Minibinder variants against the ribosomal N-acetyltransferase YdaF

The target was the ribosomal N-acetyltransferase YdaF from Actinomycetes.

Target sequence: MLRPAYPIRTARLLLRAFTPADLDELNDFQSRPEVARFLYWEPRSREESALALEARIRNSTLETEGEFLAVAVELAETGQLIGDLNLQWLSRAHRQGEFGFVFHPDHQGKGYASESATELLRLGFEELGLHRICGRCDARNTASWRLMERLGLRREAHLREAEVFKGEWGDEFVYAMLEDEWKSRCGTM

Starting binder sequence: VVIRQFRPQRYIVTTPDGRKHQTRVVTPRTLELAERLDASTDPDEQRRILRDLLQEVFKHDPR

Backbone model:
Amino acid sequence: MLRPAYPIRTARLLLRAFTPADLDELNDFQSRPEVARFLYWEPRSREESALALEARIRNSTLETEGEFLAVAVELAETGQLIGDLNLQWLSRAHRQGEFGFVFHPDHQGKGYASESATELLRLGFEELGLHRICGRCDARNTASWRLMERLGLRREAHLREAEVFKGEWGDEFVYAMLEDEWKSRCGTM
Amino acid sequence: VVIRQFRPQRYIVTTPDGRKHQTRVVTPRTLELAERLDASTDPDEQRRILRDLLQEVFKHDPR
């Protein structure tokens, strides 16, 4: 199981559990078309964001295989919710996980995603004891796969025209990091 | 309600309003609510069932 010792402070960010007070800020970025572009949903209404928030609050810990952890990313200087992270526990027996991230457009390009996702990888590898953490994105989602490369994940697959996504044939990239690669990167940094 | 599976742990649920939602698992309750929503002709009942359906769908969606 994984029960993060919240709050987790980085240089500029506070990682924490979601609370009911997060609704308006969560909806602020979930309602934006540019945020939804590579996700398989439309820009969310406030009511849809409330349902999404309810699930995130329920998932403040990761207790069971097949569940996910939801992590709120707050900018420490302002207290603003600027993004969310998730870690899915895919297999206990094979120690597999998958992570994801969504960030407010106004807070992209500043290294916040990399800074916070590094902590999520630490939680997965060091506290949950995962062997492998993967991530997936549309090949056109340049920001997403560049982030995975900066984090040290390696591209393992390019699935050409694997699905019709929002009216067009789409490619998917699969990235992953192994626990020994995580140990190596922490040892050289 | 249209439910499509593209890969293990990736389902797309399209509700009658045409909106799409991703989820990792389709539970028996999701299927029951989808069937009940499709069968309903009462607008108030439809709203209640849709809310319950989406609650179940979002429960299994990390995004």

All structures and outcomes here were predicted by a model, not measured, and real binding may differ.

The first candidate, with lysine 20 to tyrosine, phenylalanine 58 to histidine, proline 62 to methionine and arginine 63 to glutamine, behaved in the model as a poorer binder than the starting design, which remained the baseline. The binder's Phe58 had rested against the target's Arg44, Leu51 and Ala52, and its Pro62 against the target's Phe68, Asn86 and Gln88. The candidate could not be placed reliably, so its contacts offered no explanation.

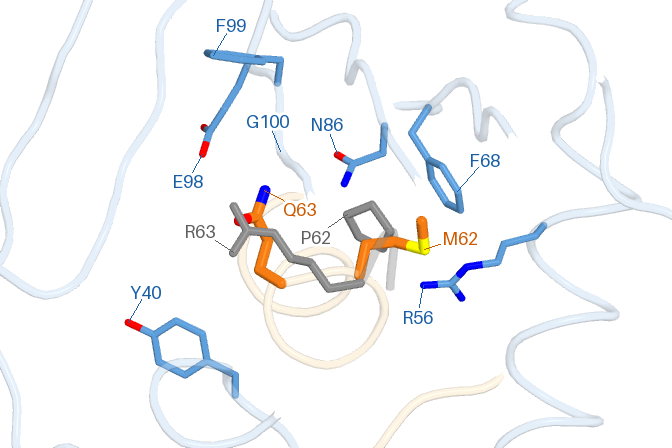
Arginine 63 to glutamine and proline 62 to methionine, with old side chains gray, new ones orange and target residues, including Arg56, Phe68 and Asn86, blue. Dashes in these pictures mark polar contacts in a single prediction; the description keeps to bonds found in a majority of the models.

Carrying lysine 20 to proline, histidine 21 to phenylalanine and proline 62 to phenylalanine, the binder was predicted to bind like the baseline, and the mutations were dropped. Proline has no backbone hydrogen to donate, and position 20 lost its hydrogen bond to the target's Glu42. The binder sat differently, with Phe21 against target Glu48 and Phe62 against target Asp84 to Asn86 and Gly100 to Val102, which may have compensated.

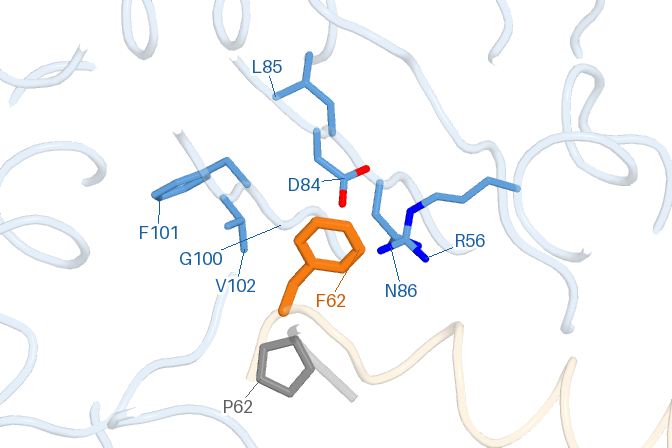
Proline 62 to phenylalanine near target Asn86, Phe101 and Val102, with the old binder laid onto the new pose.

Swapping arginine 10 to proline, lysine 59 to aspartate and histidine 60 to tyrosine was expected to leave a far weaker binder. The binder's Arg10 had formed salt bridges with the target's Glu163 and Glu172. Proline removed that charge and may have distorted the second strand, but no dependable complex emerged to show which mutation mattered.

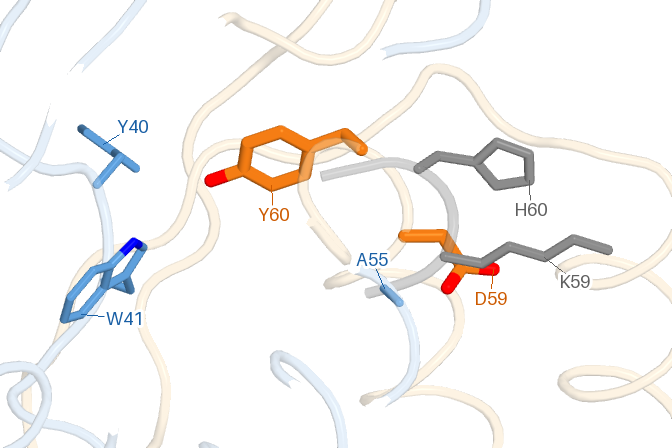
Lysine 59 to aspartate and histidine 60 to tyrosine, laid onto the baseline pose, with target Tyr40, Trp41 and Ala55.

In our computational screen, arginine 63 to glutamine on its own was predicted to strengthen binding, and it became the baseline. This terminal residue kept its backbone hydrogen bonds to the target's Arg44 and Arg56, while the binder's Gln22 gained contact with target Trp41. A neutral side chain probably sat more comfortably near those arginines than another positive charge.

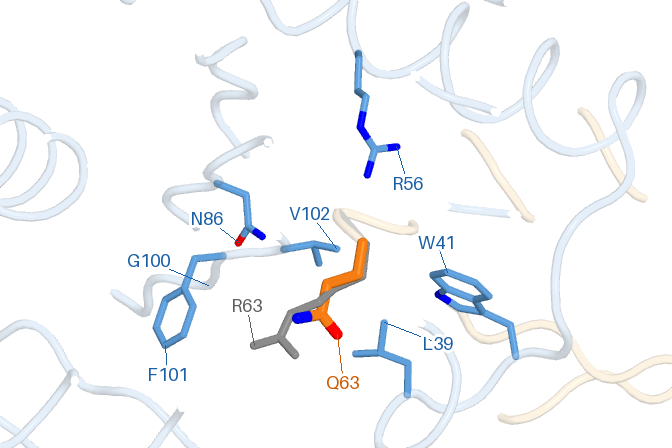
Arginine 63 to glutamine, with target Leu39, Trp41, Arg56 and Asn86.

The candidate with glutamine 22 to proline, glutamine 55 to arginine and aspartate 61 to serine was annotated as raising predicted affinity, and all three mutations were carried forward. On the binder's second helix, Arg55 stayed against target Leu51 and replaced a hydrogen bond to target Glu54 with a salt bridge. Its Pro22 kept the contacts with target Tyr40 and Trp41, while Ser61 gave up a salt bridge to target Arg44. The new charge pair was a plausible contributor, though it was not tested alone.

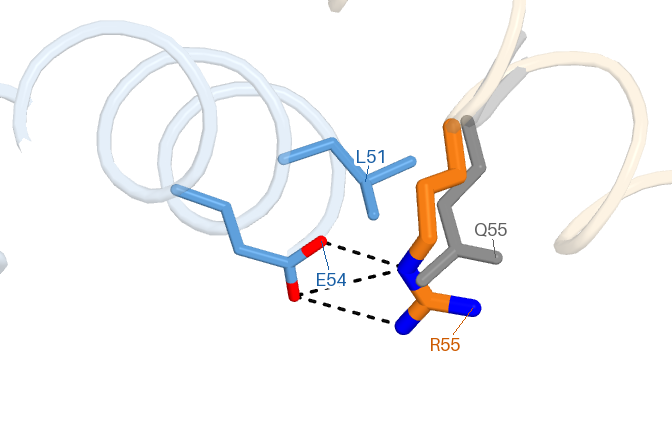
Glutamine 55 to arginine, with target Leu51 and Glu54.

A candidate combining proline 22 to leucine, phenylalanine 58 to arginine and serine 61 to glutamine behaved in the model as a severely compromised binder. Its position on the target was uncertain. The binder's Phe58 had covered the target's nonpolar Leu51 and Ala52 beside Arg44, so an arginine there might have both spoiled the packing and met repulsion, though the other mutations could have contributed.

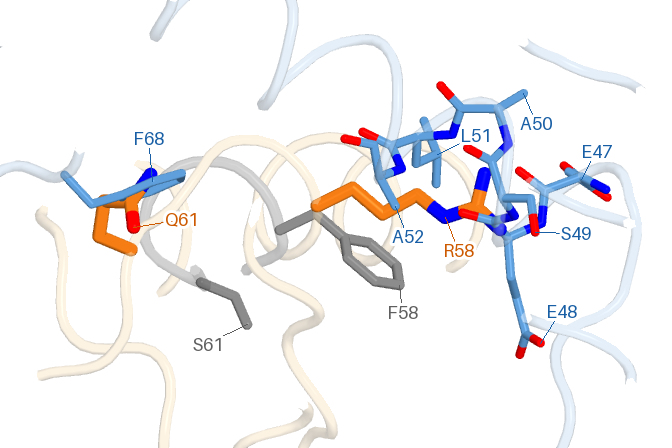
Phenylalanine 58 to arginine and serine 61 to glutamine, laid onto the baseline pose, with target Glu48, Leu51, Ala52 and Phe68.

With leucine 50 to alanine, the binder was computed to bind about as well as the baseline, which was retained. Neither side chain made lasting contact with the target from this helix position. The binder's neighbouring Arg51 gained a salt bridge to target Glu47, without evident benefit.

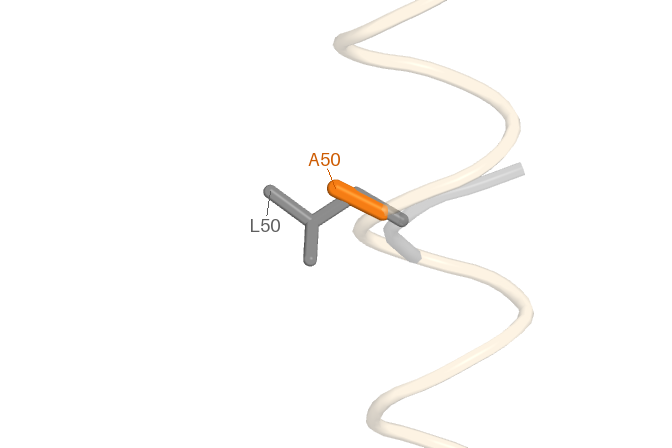
Leucine 50 to alanine, with no target residue close enough to be drawn.

Changing serine 61 to aspartate was expected to leave an equally good binder, and serine stayed. Aspartate restored the salt bridge to the target's Arg44, where serine had only grazed target Phe68, and the binder's Gln63 gained a backbone hydrogen bond to target Trp41. The charge pair may have only just repaid the cost of shedding its surrounding water.

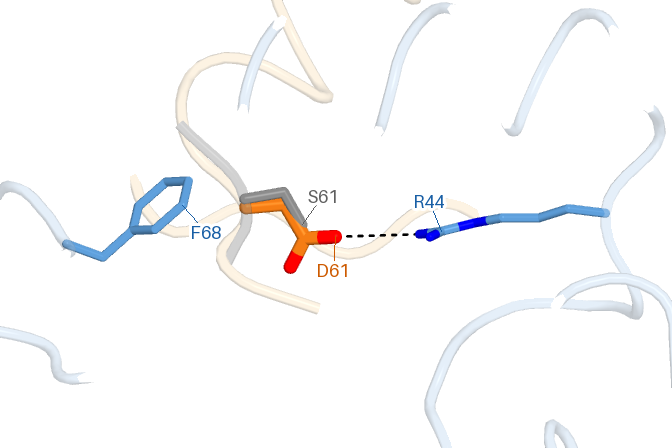
Serine 61 to aspartate, with target Arg44 and Phe68.

In the screen, arginine 7 to histidine was predicted to leave binding about unchanged, and it was not adopted. The binder's Arg7 had made a hydrogen bond to target Tyr40 and a salt bridge to target Glu172, but also lay near the target's positive Arg136. Histidine merely brushed Glu172, so lost attraction and relieved repulsion may have cancelled.

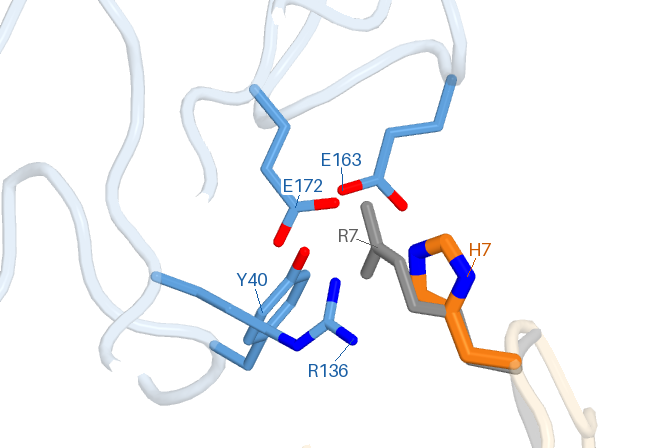
Arginine 7 to histidine, with target Tyr40, Arg136, Glu163 and Glu172.

The candidate with glutamine 9 to methionine, lysine 20 to asparagine and lysine 59 to aspartate was annotated as preserving predicted affinity, so the baseline stood. The binder's Asn20 added a side-chain hydrogen bond to the backbone one with target Glu42, its Asp59 paired with target Arg58, and its Met9 hardly reached target Gln88. The contacts did not explain why the added bonds brought no gain.

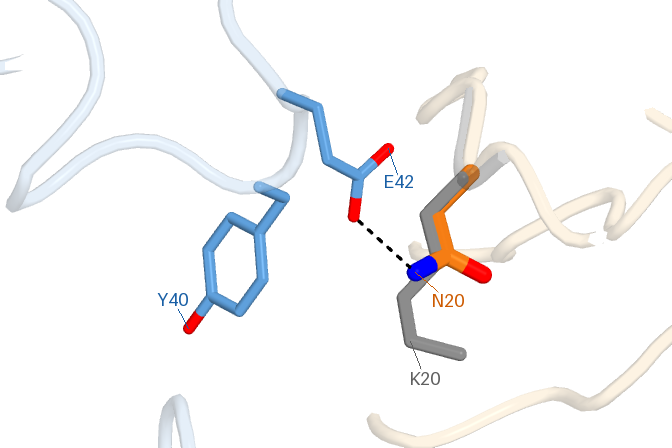
Lysine 20 to asparagine, with target Tyr40 and Glu42.

A candidate with phenylalanine 6 to tyrosine, arginine 19 to lysine, arginine 24 to serine and glutamine 63 to phenylalanine behaved in the model as an improved binder and became the baseline. The binder's Tyr6 still lay against target Tyr40, and its Phe63 kept the terminal backbone bonds. Its Lys19 retained the links to target Pro43 and Glu48 and also touched Glu42, while its Ser24 bonded to target Gln88 in place of the Gly66 backbone. Elsewhere, binder Arg4 and Arg7 gained salt bridges to target Glu163 and Glu98, respectively. No single mutation could be credited.

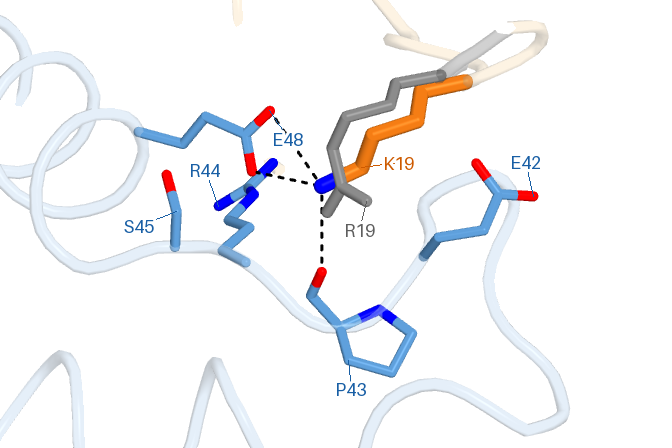
Arginine 19 to lysine, with target Glu42, Pro43 and Glu48.

Carrying tyrosine 6 to leucine, histidine 21 to phenylalanine and phenylalanine 63 to glutamine, the binder was predicted to bind better than the baseline and replaced it. Its Phe21 settled against the target's Glu48, which histidine had scarcely reached, and its Pro62 gained contact with target Gln88. Binder Leu6 still met target Tyr40, and Gln63 kept the terminal backbone bonds. Closer packing may have helped, although Phe21 had also appeared in an earlier candidate that brought no gain.

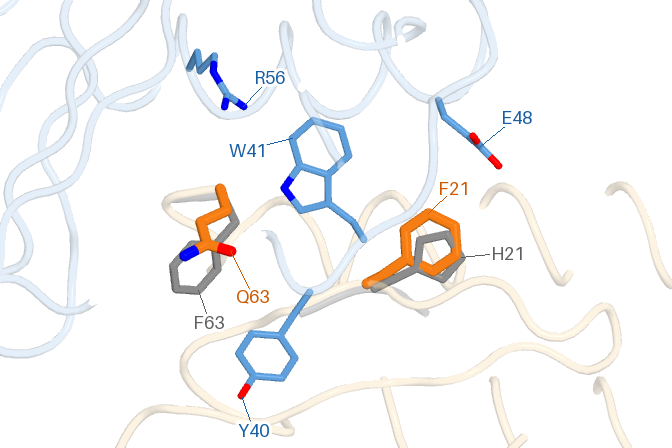
Phenylalanine 63 to glutamine and histidine 21 to phenylalanine, with target Tyr40, Trp41, Glu48 and Arg56.

Swapping glutamine 9 to arginine, isoleucine 49 to leucine and glutamine 63 to arginine was expected to give a weaker binder. Binder position 9 moved its hydrogen bond from the backbone of target Leu90 to that of Gly66, and position 49 stayed out of steady contact. The binder's Arg4 and Arg51 lost their salt bridges. Its Arg63 again brought positive charge near target Arg44 and Arg56, a likely cost given the earlier single mutation there.

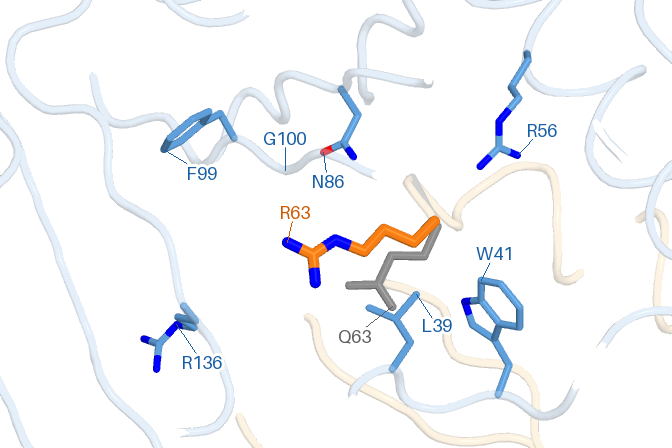
Glutamine 63 to arginine, with target Leu39, Trp41, Arg56 and Arg136.

In our screen, serine 61 to valine was predicted to weaken binding. Valine lightly touched the target's Arg44, Ala52, Ala55, Arg56 and Phe68 without nestling against any. Meanwhile binder Phe58 lost contact with target Arg44, and binder Pro62 no longer rested on target Asn86. The branched side chain may have pushed this loop and its neighbours out of position.

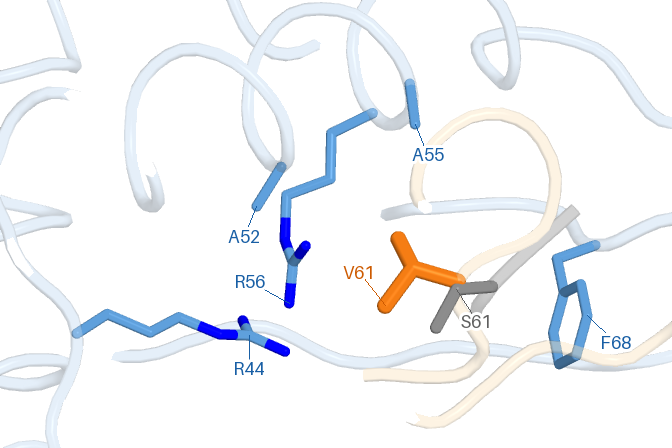
Serine 61 to valine, with target Arg44, Ala52, Ala55, Arg56 and Phe68.

The candidate with arginine 51 to lysine, lysine 59 to tyrosine and histidine 60 to tyrosine was annotated as lowering predicted affinity. The binder's shorter Lys51 lost the salt bridge to target Glu47, and its Pro62 drew away from target Gln88. The tyrosines found no new partners, with Tyr59 against target Arg58 and Tyr60 skimming target Phe68. The losses may have outweighed any relief from removing a positive charge beside that arginine.

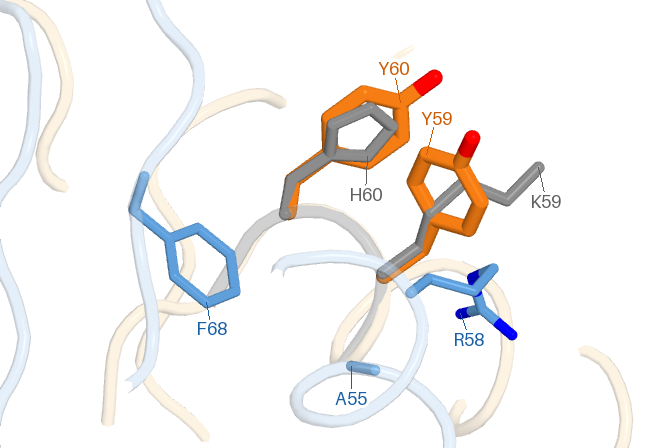
Lysine 59 to tyrosine and histidine 60 to tyrosine, with target Ala55, Arg58 and Phe68.

A candidate with arginine 4 to leucine, lysine 20 to isoleucine, phenylalanine 21 to asparagine and proline 62 to threonine behaved in the model as a much poorer binder. The replaced residues had engaged, in order, the target's Glu163, Glu42, Glu48 and the patch around Phe68 and Asn86. Disturbing these together may have been too much, but the model found no trustworthy arrangement from which to read new contacts.

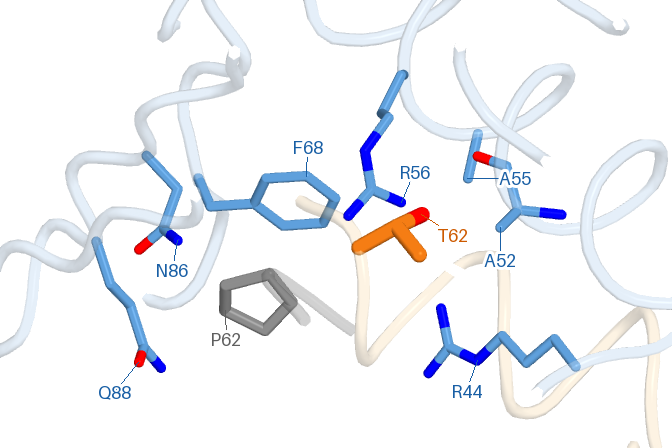
Proline 62 to threonine, laid onto the baseline pose, with target Phe68, Asn86 and Gln88.

Carrying phenylalanine 21 to lysine, phenylalanine 58 to tyrosine and proline 62 to tryptophan, the binder was computed to bind far worse than the baseline. Its Lys21 left target Glu48, and its Tyr58 hydrogen-bonded to target Arg44 instead of lying against it. Its bulky Trp62 kept target Phe68 but lost Asn86 and Gln88. New contacts from binder Gln63 to target Leu39, Tyr40 and Trp41 apparently fell short of making up the difference.

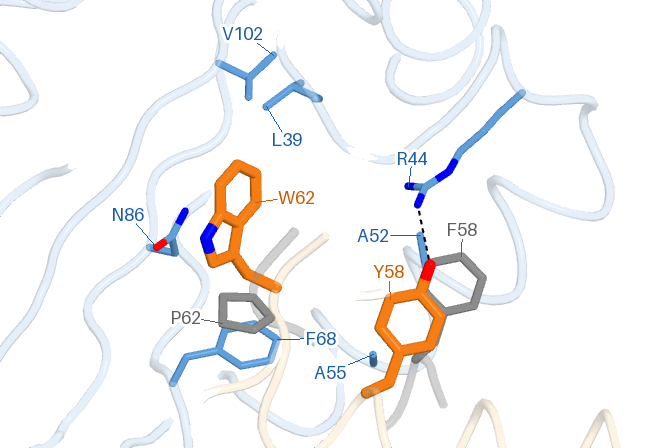
Phenylalanine 58 to tyrosine and proline 62 to tryptophan, with target Arg44, Ala52, Phe68 and Asn86.

Changing arginine 4 to tyrosine, lysine 19 to glutamate and lysine 59 to tryptophan was expected to leave a far weaker binder. Its Trp59 spread across the target's Glu54, Ala55 and Arg58, but its Tyr4 lost the salt bridge to target Glu163. Binder Glu19 faced target Glu48 with a like charge, and the hydrogen bonds to target Pro43 and Glu42 disappeared. Repulsion may have loosened the binder's third strand, although the charge reversal was not tested alone.

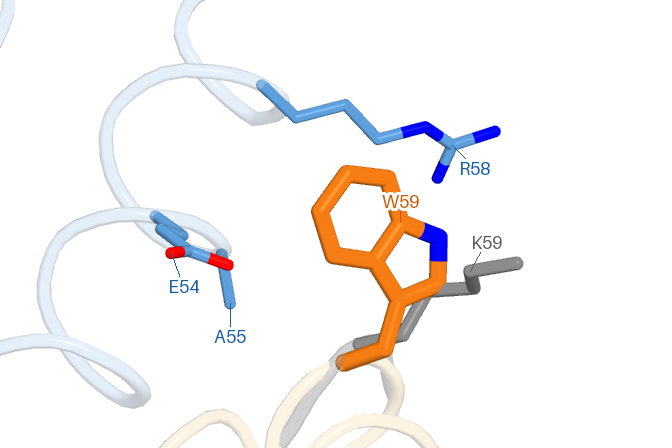
Lysine 59 to tryptophan, with target Glu54, Ala55 and Arg58.

The best design overall was the baseline set by tyrosine 6 to leucine, histidine 21 to phenylalanine and phenylalanine 63 to glutamine. It differed from the start by having Leu6, Lys19, Phe21, Pro22, Ser24, Arg55, Ser61 and Gln63, and was predicted to bind far better, with a confidently modelled interface.

Final binder sequence: VVIRQLRPQRYIVTTPDGKKFPTSVVTPRTLELAERLDASTDPDEQRRILRDLLREVFKHSPQ

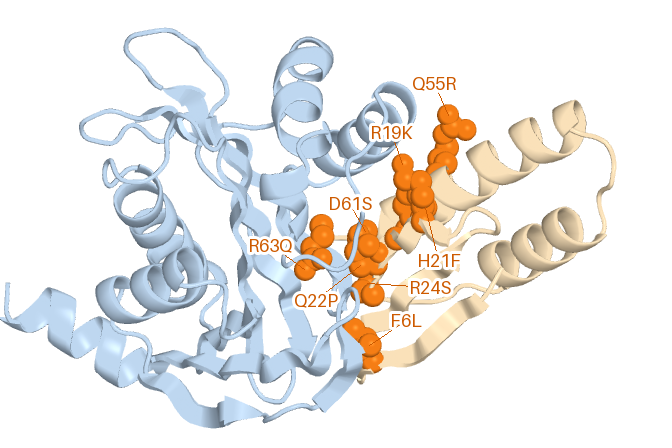
The whole final complex, with the target pale blue, the binder pale orange and side chains that differ from the start as orange spheres.

Taken together, the predictions favored positive side chains facing the target's glutamates: binder Arg4 at Glu163, Arg10 at Glu98, Lys19 at Glu48, Arg51 at Glu47 and Arg55 at Glu54. They also favored nonpolar packing from the binder's strands, with Leu6, Ile12 and Pro22 around target Tyr40 and Phe21 against target Glu48. Toward the binder's end, the preferred arrangement had Phe58 on target Arg44, Leu51 and Ala52, and Pro62 on target Phe68, Asn86 and Gln88. Most of these preferences were inferred from contacts and grouped mutations. Single mutations supported serine or aspartate over valine at binder position 61, and neutral glutamine over arginine at position 63, whose backbone held target Arg44 and Arg56.

The predictions also argued against a negative charge at binder position 19, proline at position 10, and replacing its Arg4 or Phe58, although these changes appeared only alongside others. Replacing the binder's Pro62 was tolerated only in a phenylalanine-bearing candidate that sat differently on the target.